Engineer: The target is ketohydroxyglutarate aldolase from Actinopolyspora, possibly a single domain of it: MTDEVVVTVHDEWLDHIDTVVQRLRRIGMRVDRVLELVGMITGSLASEYFDDARAVPGVVAVERGETLRIPPGENQ

The starting antibody Fv is: VH: QITLKESGPTLVKPTQTLTLTCTVSGFQLTDFDVHWIRQPPGKALEWLGVIFAAGSKNYNAAFMSRLTITKDNSKNQVVLTMNNMDPVDTATYYCARNLDDSGALAYWGQGTLVTVSS VL: DIQMTQSPSSLSASVGDRVTITCKASQDIENELAWYQQKPGKAPKLLIYDASDRHTGVPDRFSGSGYGTDFTFTISSLQPEDIATYFCQQDYQPPFTFGQGTKLEIK

Predicted complex (target, then binder):
Amino acid sequence: MTDEVVVTVHDEWLDHIDTVVQRLRRIGMRVDRVLELVGMITGSLASEYFDDARAVPGVVAVERGETLRIPPGENQ
Amino acid sequence: QITLKESGPTLVKPTQTLTLTCTVSGFQLTDFDVHWIRQPPGKALEWLGVIFAAGSKNYNAAFMSRLTITKDNSKNQVVLTMNNMDPVDTATYYCARNLDDSGALAYWGQGTLVTVSS
Amino acid sequence: DIQMTQSPSSLSASVGDRVTITCKASQDIENELAWYQQKPGKAPKLLIYDASDRHTGVPDRFSGSGYGTDFTFTISSLQPEDIATYFCQQDYQPPFTFGQGTKLEIK
Repeated sequence: MTDEVVVTVHDEWLDHIDTVVQRLRRIGMRVDRVLELVGMITGSLASEYFDDARAVPGVVAVERGETLRIPPGENQ
Repeated sequence: QITLKESGPTLVKPTQTLTLTCTVSGFQLTDFDVHWIRQPPGKALEWLGVIFAAGSKNYNAAFMSRLTITKDNSKNQVVLTMNNMDPVDTATYYCARNLDDSGALAYWGQGTLVTVSS
Repeated sequence: DIQMTQSPSSLSASVGDRVTITCKASQDIENELAWYQQKPGKAPKLLIYDASDRHTGVPDRFSGSGYGTDFTFTISSLQPEDIATYFCQQDYQPPFTFGQGTKLEIK
């Protein structure tokens, strides 16, 4: 079962956010939006991989989307 | 120097369980993912699965019911277990590690041919 | 699952020829594509990653290009030691599927 998630990226990694996105996708995250200015990556991920996502360099937090949901209308 | 080496039996009978060990050197299993790939003689490479640095696994759905990948970080070992072997599972089995900044597989073991035959 | 289709399945060329192999993904994989060389009895060797970046130690005659679904691998001037089977692989998302391979022979 996959959950909607928001991944928060450390400020020092914002210039390398594409690398964080690629790493998350390889773990199995489906990435919907990348909000470079605020350092957030939204998408879906099976809950069994949350710890792997948290271990990705540059990741500060992995939370279910209802906690940190991004307003509709942003495209990345 | 980064190395990976597969070891285990080279002949397995149908219905038996295959166990292969990938012994790694030159990097920590806590830092990198290790993949298993196989290649039937004269055929394409077939991705079997991965064990991630943090310990979770992802398996190719075609093998998911009979495939297990585990590791022991302190022993530098990644173990593939495949139940209920069949002659169609005859292949060279490889373990491999990705590049630092890419999912591309830069480091491969030499491979081990496993024959499944009566 | 993302399917990777290589063309051609086999190829014969002369030393000095320009060789081109293509790989098509069944969905957008951005630039997350790798090319491997495999000689008989040996493990695959990574040549190109991220569609166009040469791995360390790979000669300049090997190159790659593409983005999205259509990718090209080129050997600018074929050498005798380039006899091998070549594979593409997407590393965009699991399962990390390979193309079926292109067997390259020298005339």

Where do they meet?

Analyst: At a mostly helical site. In the starting model, the light chain covers the target's basic stretch around R25 and R26, while heavy CDR-H2 meets target I27, Y49 and the acidic E48 and D52. Numbering is sequential along each chain. All structures are computed, and each outcome is a prediction from scoring the modelled interface, not a measurement.

Engineer: What does light P94Q do? That CDR-L3 proline rests against target R26 and G28.

Analyst: The design comes out far behind the start in the prediction, with no reliable pose. Proline's rigid ring may shape the loop to fit there.

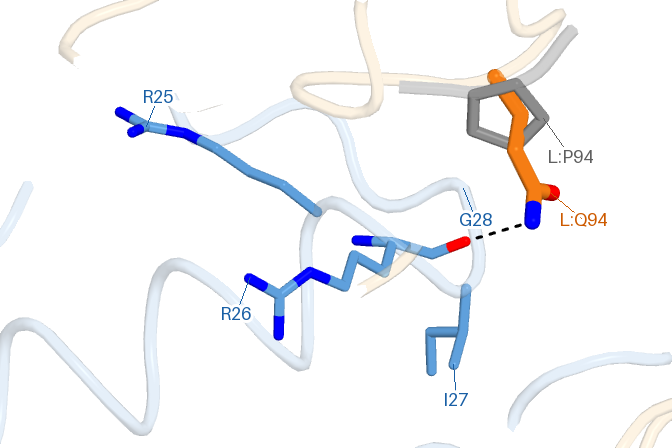
Light P94Q, with the old side chain gray, the new one orange, and target R25, R26, I27 and G28 blue. Here and below, any dashes link polar atoms that lie close in one sampled model; the discussion ignores those that don't recur across predictions.

Engineer: And heavy S56G? This CDR-H2 serine touches target Y49 and hydrogen-bonds to D52 and the E48 backbone.

Analyst: It is superior by the score and becomes the best design so far. The backbones of heavy G56 and A53 now bond to target D52, and heavy A54 reaches target D51. Glycine probably lets the loop curl around the carboxylate.

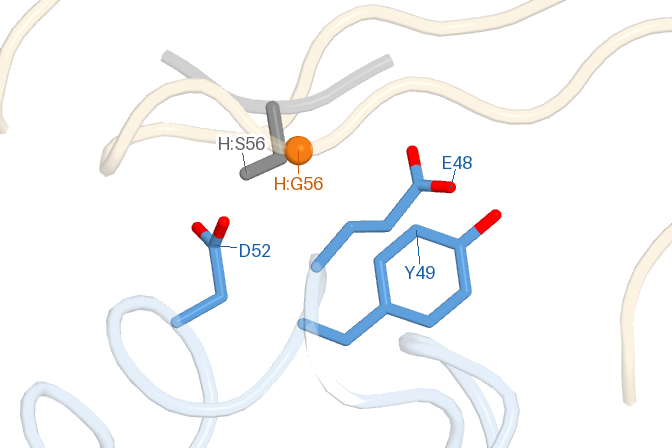
Heavy S56G beside target E48, Y49 and D52.

Engineer: Heavy D100 in CDR-H3 grazes target R23. What about D100P?

Analyst: The prediction is about level, so aspartate stays. Proline makes no lasting contact, which suggests that the original touch matters little.

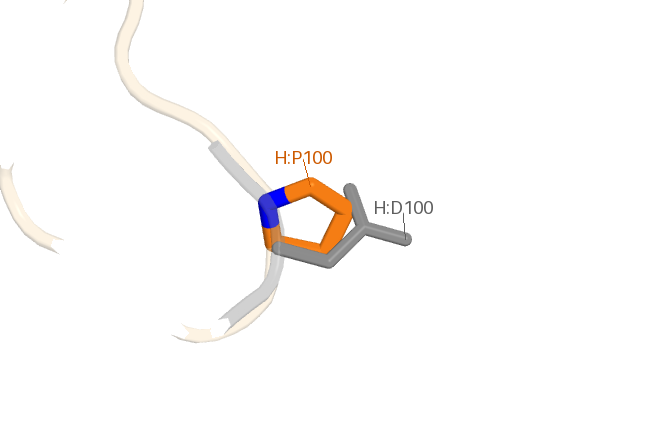
Heavy D100P, with no target residue near enough to draw.

Engineer: How about heavy F32Y in CDR-H1 with heavy L105F in CDR-H3? Neither original residue steadily touches the target.

Analyst: The pair is inferior by the score. Neither replacement does so either, but heavy A53 loses its bond to target D52 and heavy F52 leaves target R26, despite new contacts from heavy N58. The loops may be shifting indirectly, through either change.

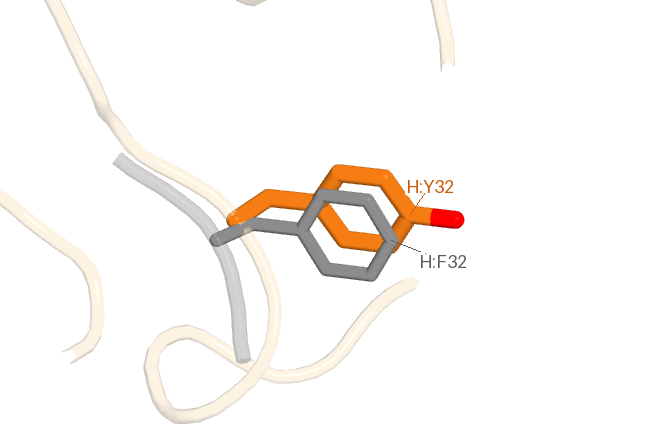
Heavy F32Y, with no target residue in drawing range.

Engineer: Suppose heavy G55N accompanies light P94Q. The glycine's backbone bonds to target D52, and the proline lies against target R26.

Analyst: That falls far behind in the prediction, and no dependable pose emerges. Light P94Q does the same alone and could account for it, leaving the asparagine's effect unknown.

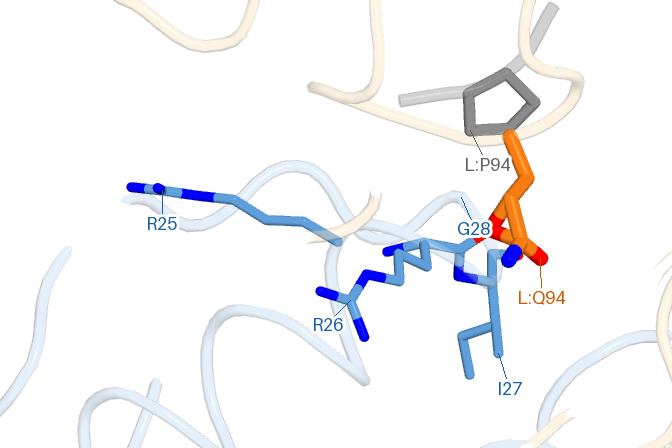
Light P94Q near target R25, R26, I27 and G28.

Engineer: What of heavy G55K with heavy D100K, at the positions that bond to target D52 and brush target R23?

Analyst: They come out behind in the prediction. Heavy K55 only skims target D52, heavy K100 finds no steady partner, and heavy K57 loses its backbone bond to target E48. The CDR-H2 turn may need glycine, though the two changes aren't separated.

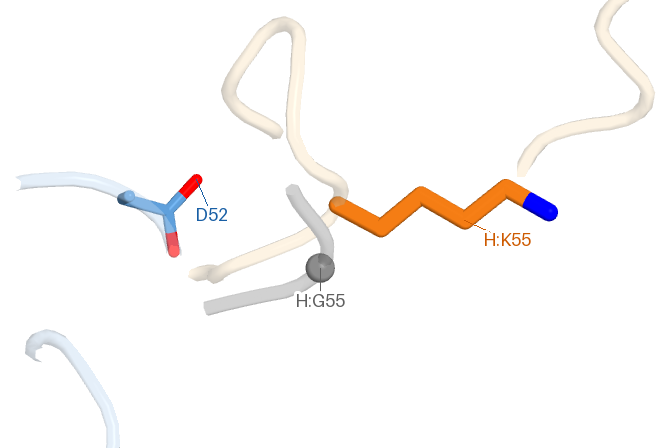
Heavy G55K next to target D52.

Engineer: Light N31 in CDR-L1 has no stable contact. How does N31D fare?

Analyst: It roughly ties by the score and isn't kept. The aspartate just reaches target Q22, probably too peripheral a contact to matter.

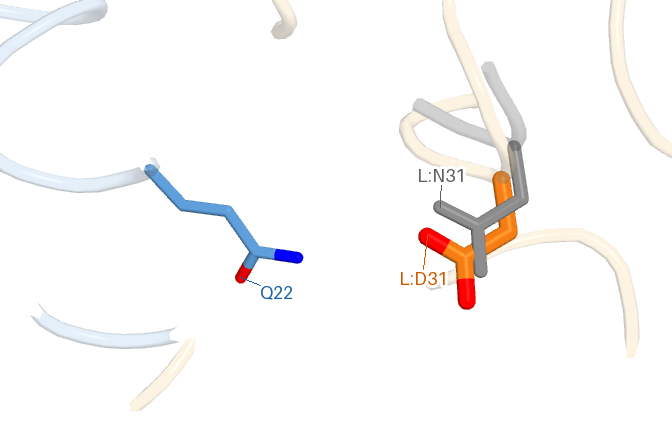
Light N31D near target Q22.

Engineer: And heavy G103Y, where the CDR-H3 glycine lightly touches target R26?

Analyst: By the score, it is far inferior. Tyrosine does lean on target R26, but the pose moves, parting heavy F52 from target Y49 and heavy A53 from target D52. The ring seems to need more room than the site offers.

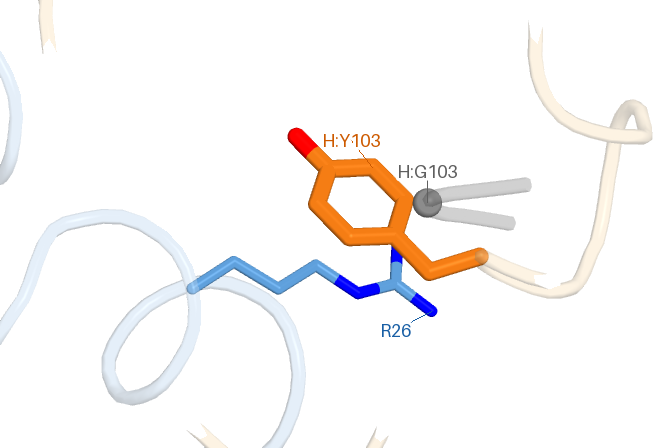
Heavy G103Y beside target R26.

Engineer: What happens with heavy F52L and A54K together? The phenylalanine contacts target R26, I27, Y49 and D52. The alanine sits against target D51 and D52, with a backbone bond to the latter.

Analyst: This comes out ahead in the prediction, so both join heavy S56G in the best design so far. Leucine gives up target R26 but holds the rest, while lysine keeps alanine's contacts and adds target A55. A positive charge plausibly suits this acidic patch, and leucine still offers hydrophobic packing, but neither can be credited alone.

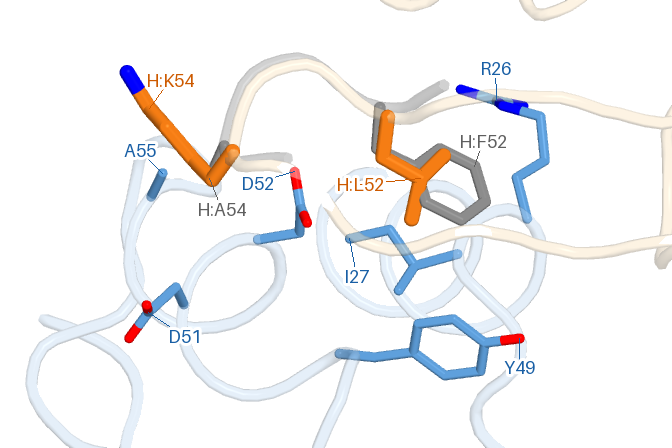
Heavy F52L and A54K among target R26, I27, Y49, D51, D52 and A55.

Engineer: Heavy G56 bonds to target D52 through its backbone. What does G56H give?

Analyst: A design far behind in the prediction, without a trustworthy pose. Since glycine also beats serine here, the turn probably has little room for a side chain, or needs glycine's backbone angles.

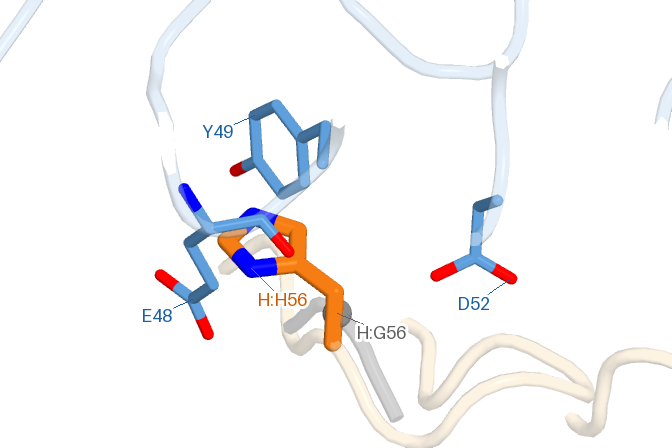
Heavy G56H laid onto the earlier design's pose, with target E48, Y49 and D52.

Engineer: And light S52E, at a CDR-L2 position with no regular target contact?

Analyst: The score is essentially unchanged, and serine stays. Glutamate finds no partner either, which likely explains it, although light P94 slips off target G28.

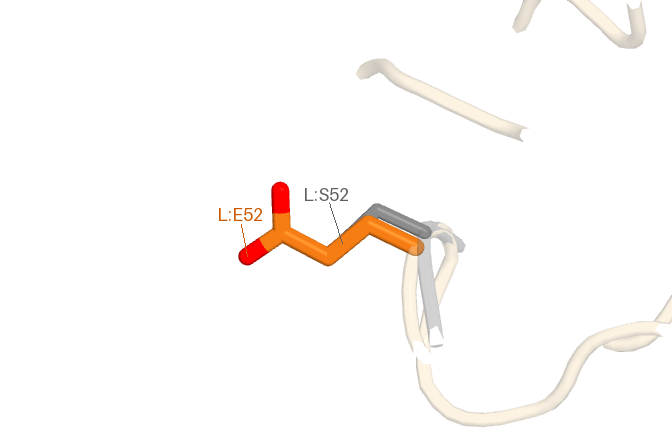
Light S52E, with no target residue close enough to show.

Engineer: What about heavy G103D, again replacing the glycine that grazes target R26?

Analyst: It lands far behind in the prediction. Aspartate packs against target R26 and forms a salt bridge with it, but heavy D101 loses its own bridge to target R23. Tyrosine and aspartate both add contact here yet fare poorly, so glycine's size or flexibility appears more valuable.

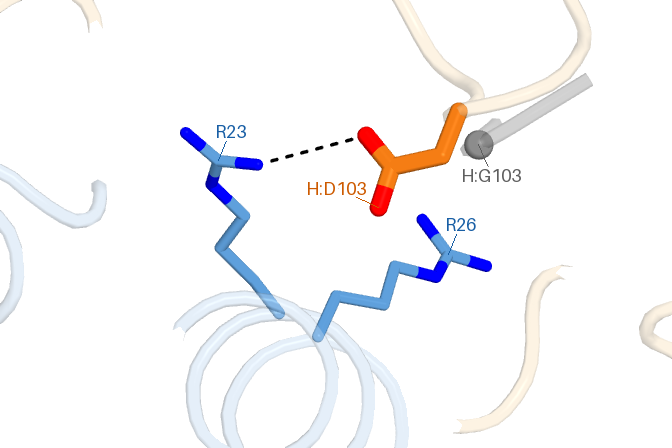
Heavy G103D with target R23 and R26.

Engineer: Take heavy N58T with heavy L105F. The asparagine hydrogen-bonds to target Y49, and the leucine has no steady contact.

Analyst: That design is far inferior by the score. Threonine keeps the bond, but heavy K57 loses its bond to target E48, light Y92 its bond to target R25, and light P94 its contact with target G28. Heavy L105F appears in two losing pairs, so its bulk is suspect, but it is never isolated.

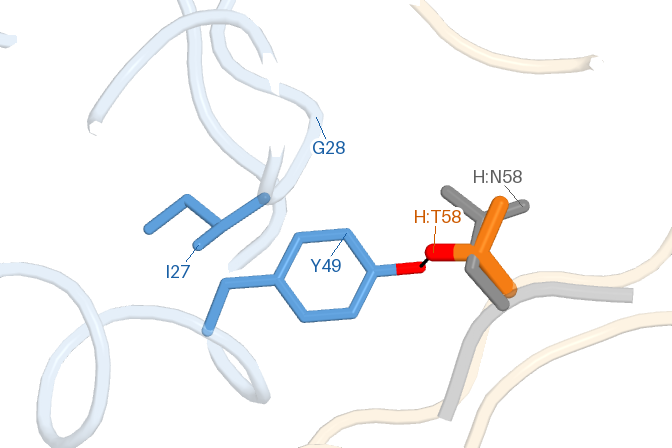
Heavy N58T near target I27, G28 and Y49.

Engineer: Light F96 in CDR-L3 presses on target R26. How does F96M compare?

Analyst: It trails the best design so far in the prediction. Methionine hardly reaches target R26, and a flat aromatic ring probably supports the arginine better than a flexible chain.

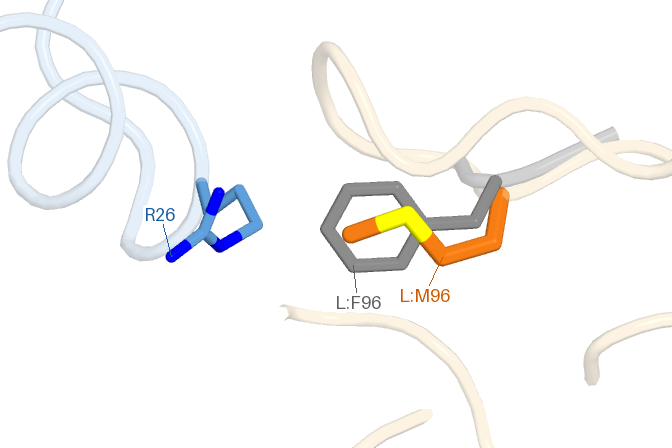
Light F96M beside target R26.

Engineer: And light D91S? That aspartate has only a glancing contact with target R26.

Analyst: It is about even by the score and isn't carried forward. Serine's contact is just as faint. Light E30 and N31 take over hydrogen bonding to target Q22 from light E32, apparently a fair exchange.

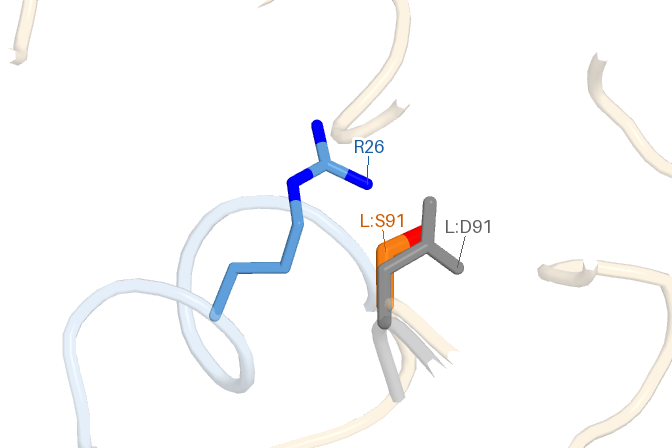
Light D91S near target R26.

Engineer: What about heavy K54D with light Y92N? The lysine contacts target D51, D52 and A55, and the tyrosine both lies against and hydrogen-bonds to target R25.

Analyst: The prediction puts it far behind, with no convincing pose. Aspartate may be repelled by the acidic patch, and asparagine lacks the ring that supports target R25. Either or both could be responsible.

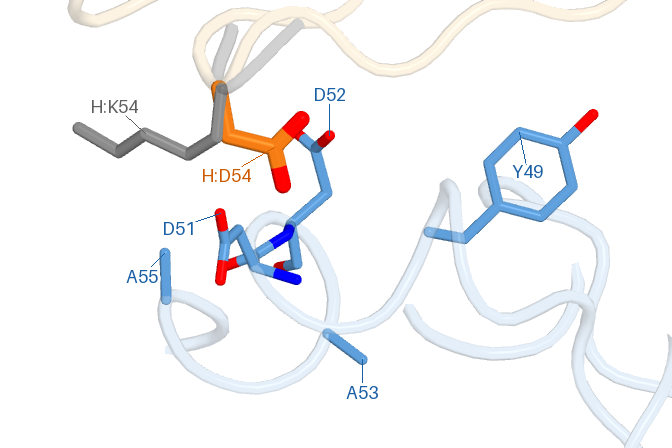
Heavy K54D laid onto the earlier design's pose, with target Y49, D51, D52, A53 and A55.

Engineer: Which design is best overall?

Analyst: The one with heavy F52L, A54K and S56G, which has a confidently modelled interface and comes out far ahead of the start in the prediction: VH: QITLKESGPTLVKPTQTLTLTCTVSGFQLTDFDVHWIRQPPGKALEWLGVILAKGGKNYNAAFMSRLTITKDNSKNQVVLTMNNMDPVDTATYYCARNLDDSGALAYWGQGTLVTVSS VL: DIQMTQSPSSLSASVGDRVTITCKASQDIENELAWYQQKPGKAPKLLIYDASDRHTGVPDRFSGSGYGTDFTFTISSLQPEDIATYFCQQDYQPPFTFGQGTKLEIK

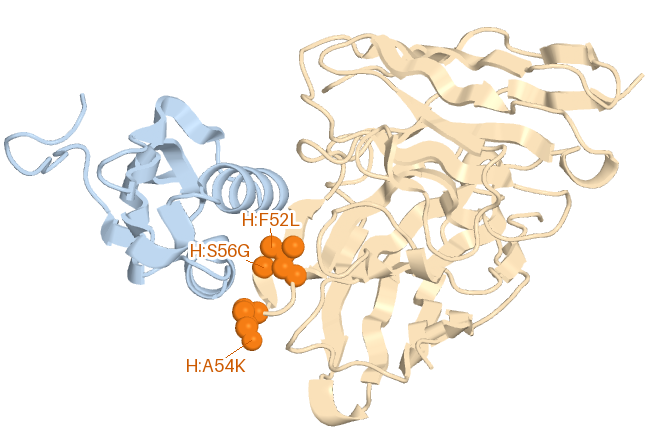
The whole final complex, with the target pale blue, the binder pale orange, and side chains that differ from the start as orange spheres.

Engineer: So what does this target want from a binder?

Analyst: On the acidic side, the predictions favor a CDR-H2 that holds target D52 with backbone hydrogen bonds from heavy A53, K54 and G56, with glycine at heavy 56 and perhaps 55. They favor hydrophobic heavy L52 and positive heavy K54 as a pair, with heavy K57 and N58 bonding around target E48 and Y49.

On the basic side, the favored design offers acids: heavy D101 to target R23, light E30 to target R25 and light E32 to target R26. Rings support the arginines, with light Y92 on target R25, and light P94 and F96 on target R26.

The predictions argue against replacing the glycines at heavy 56 and 103 or the rings at light 94 and 96. Less certainly, they disfavor an acid at heavy 54, more bulk at heavy 105 and the loss of light Y92. Even a new salt bridge can leave a design behind when an existing one is lost.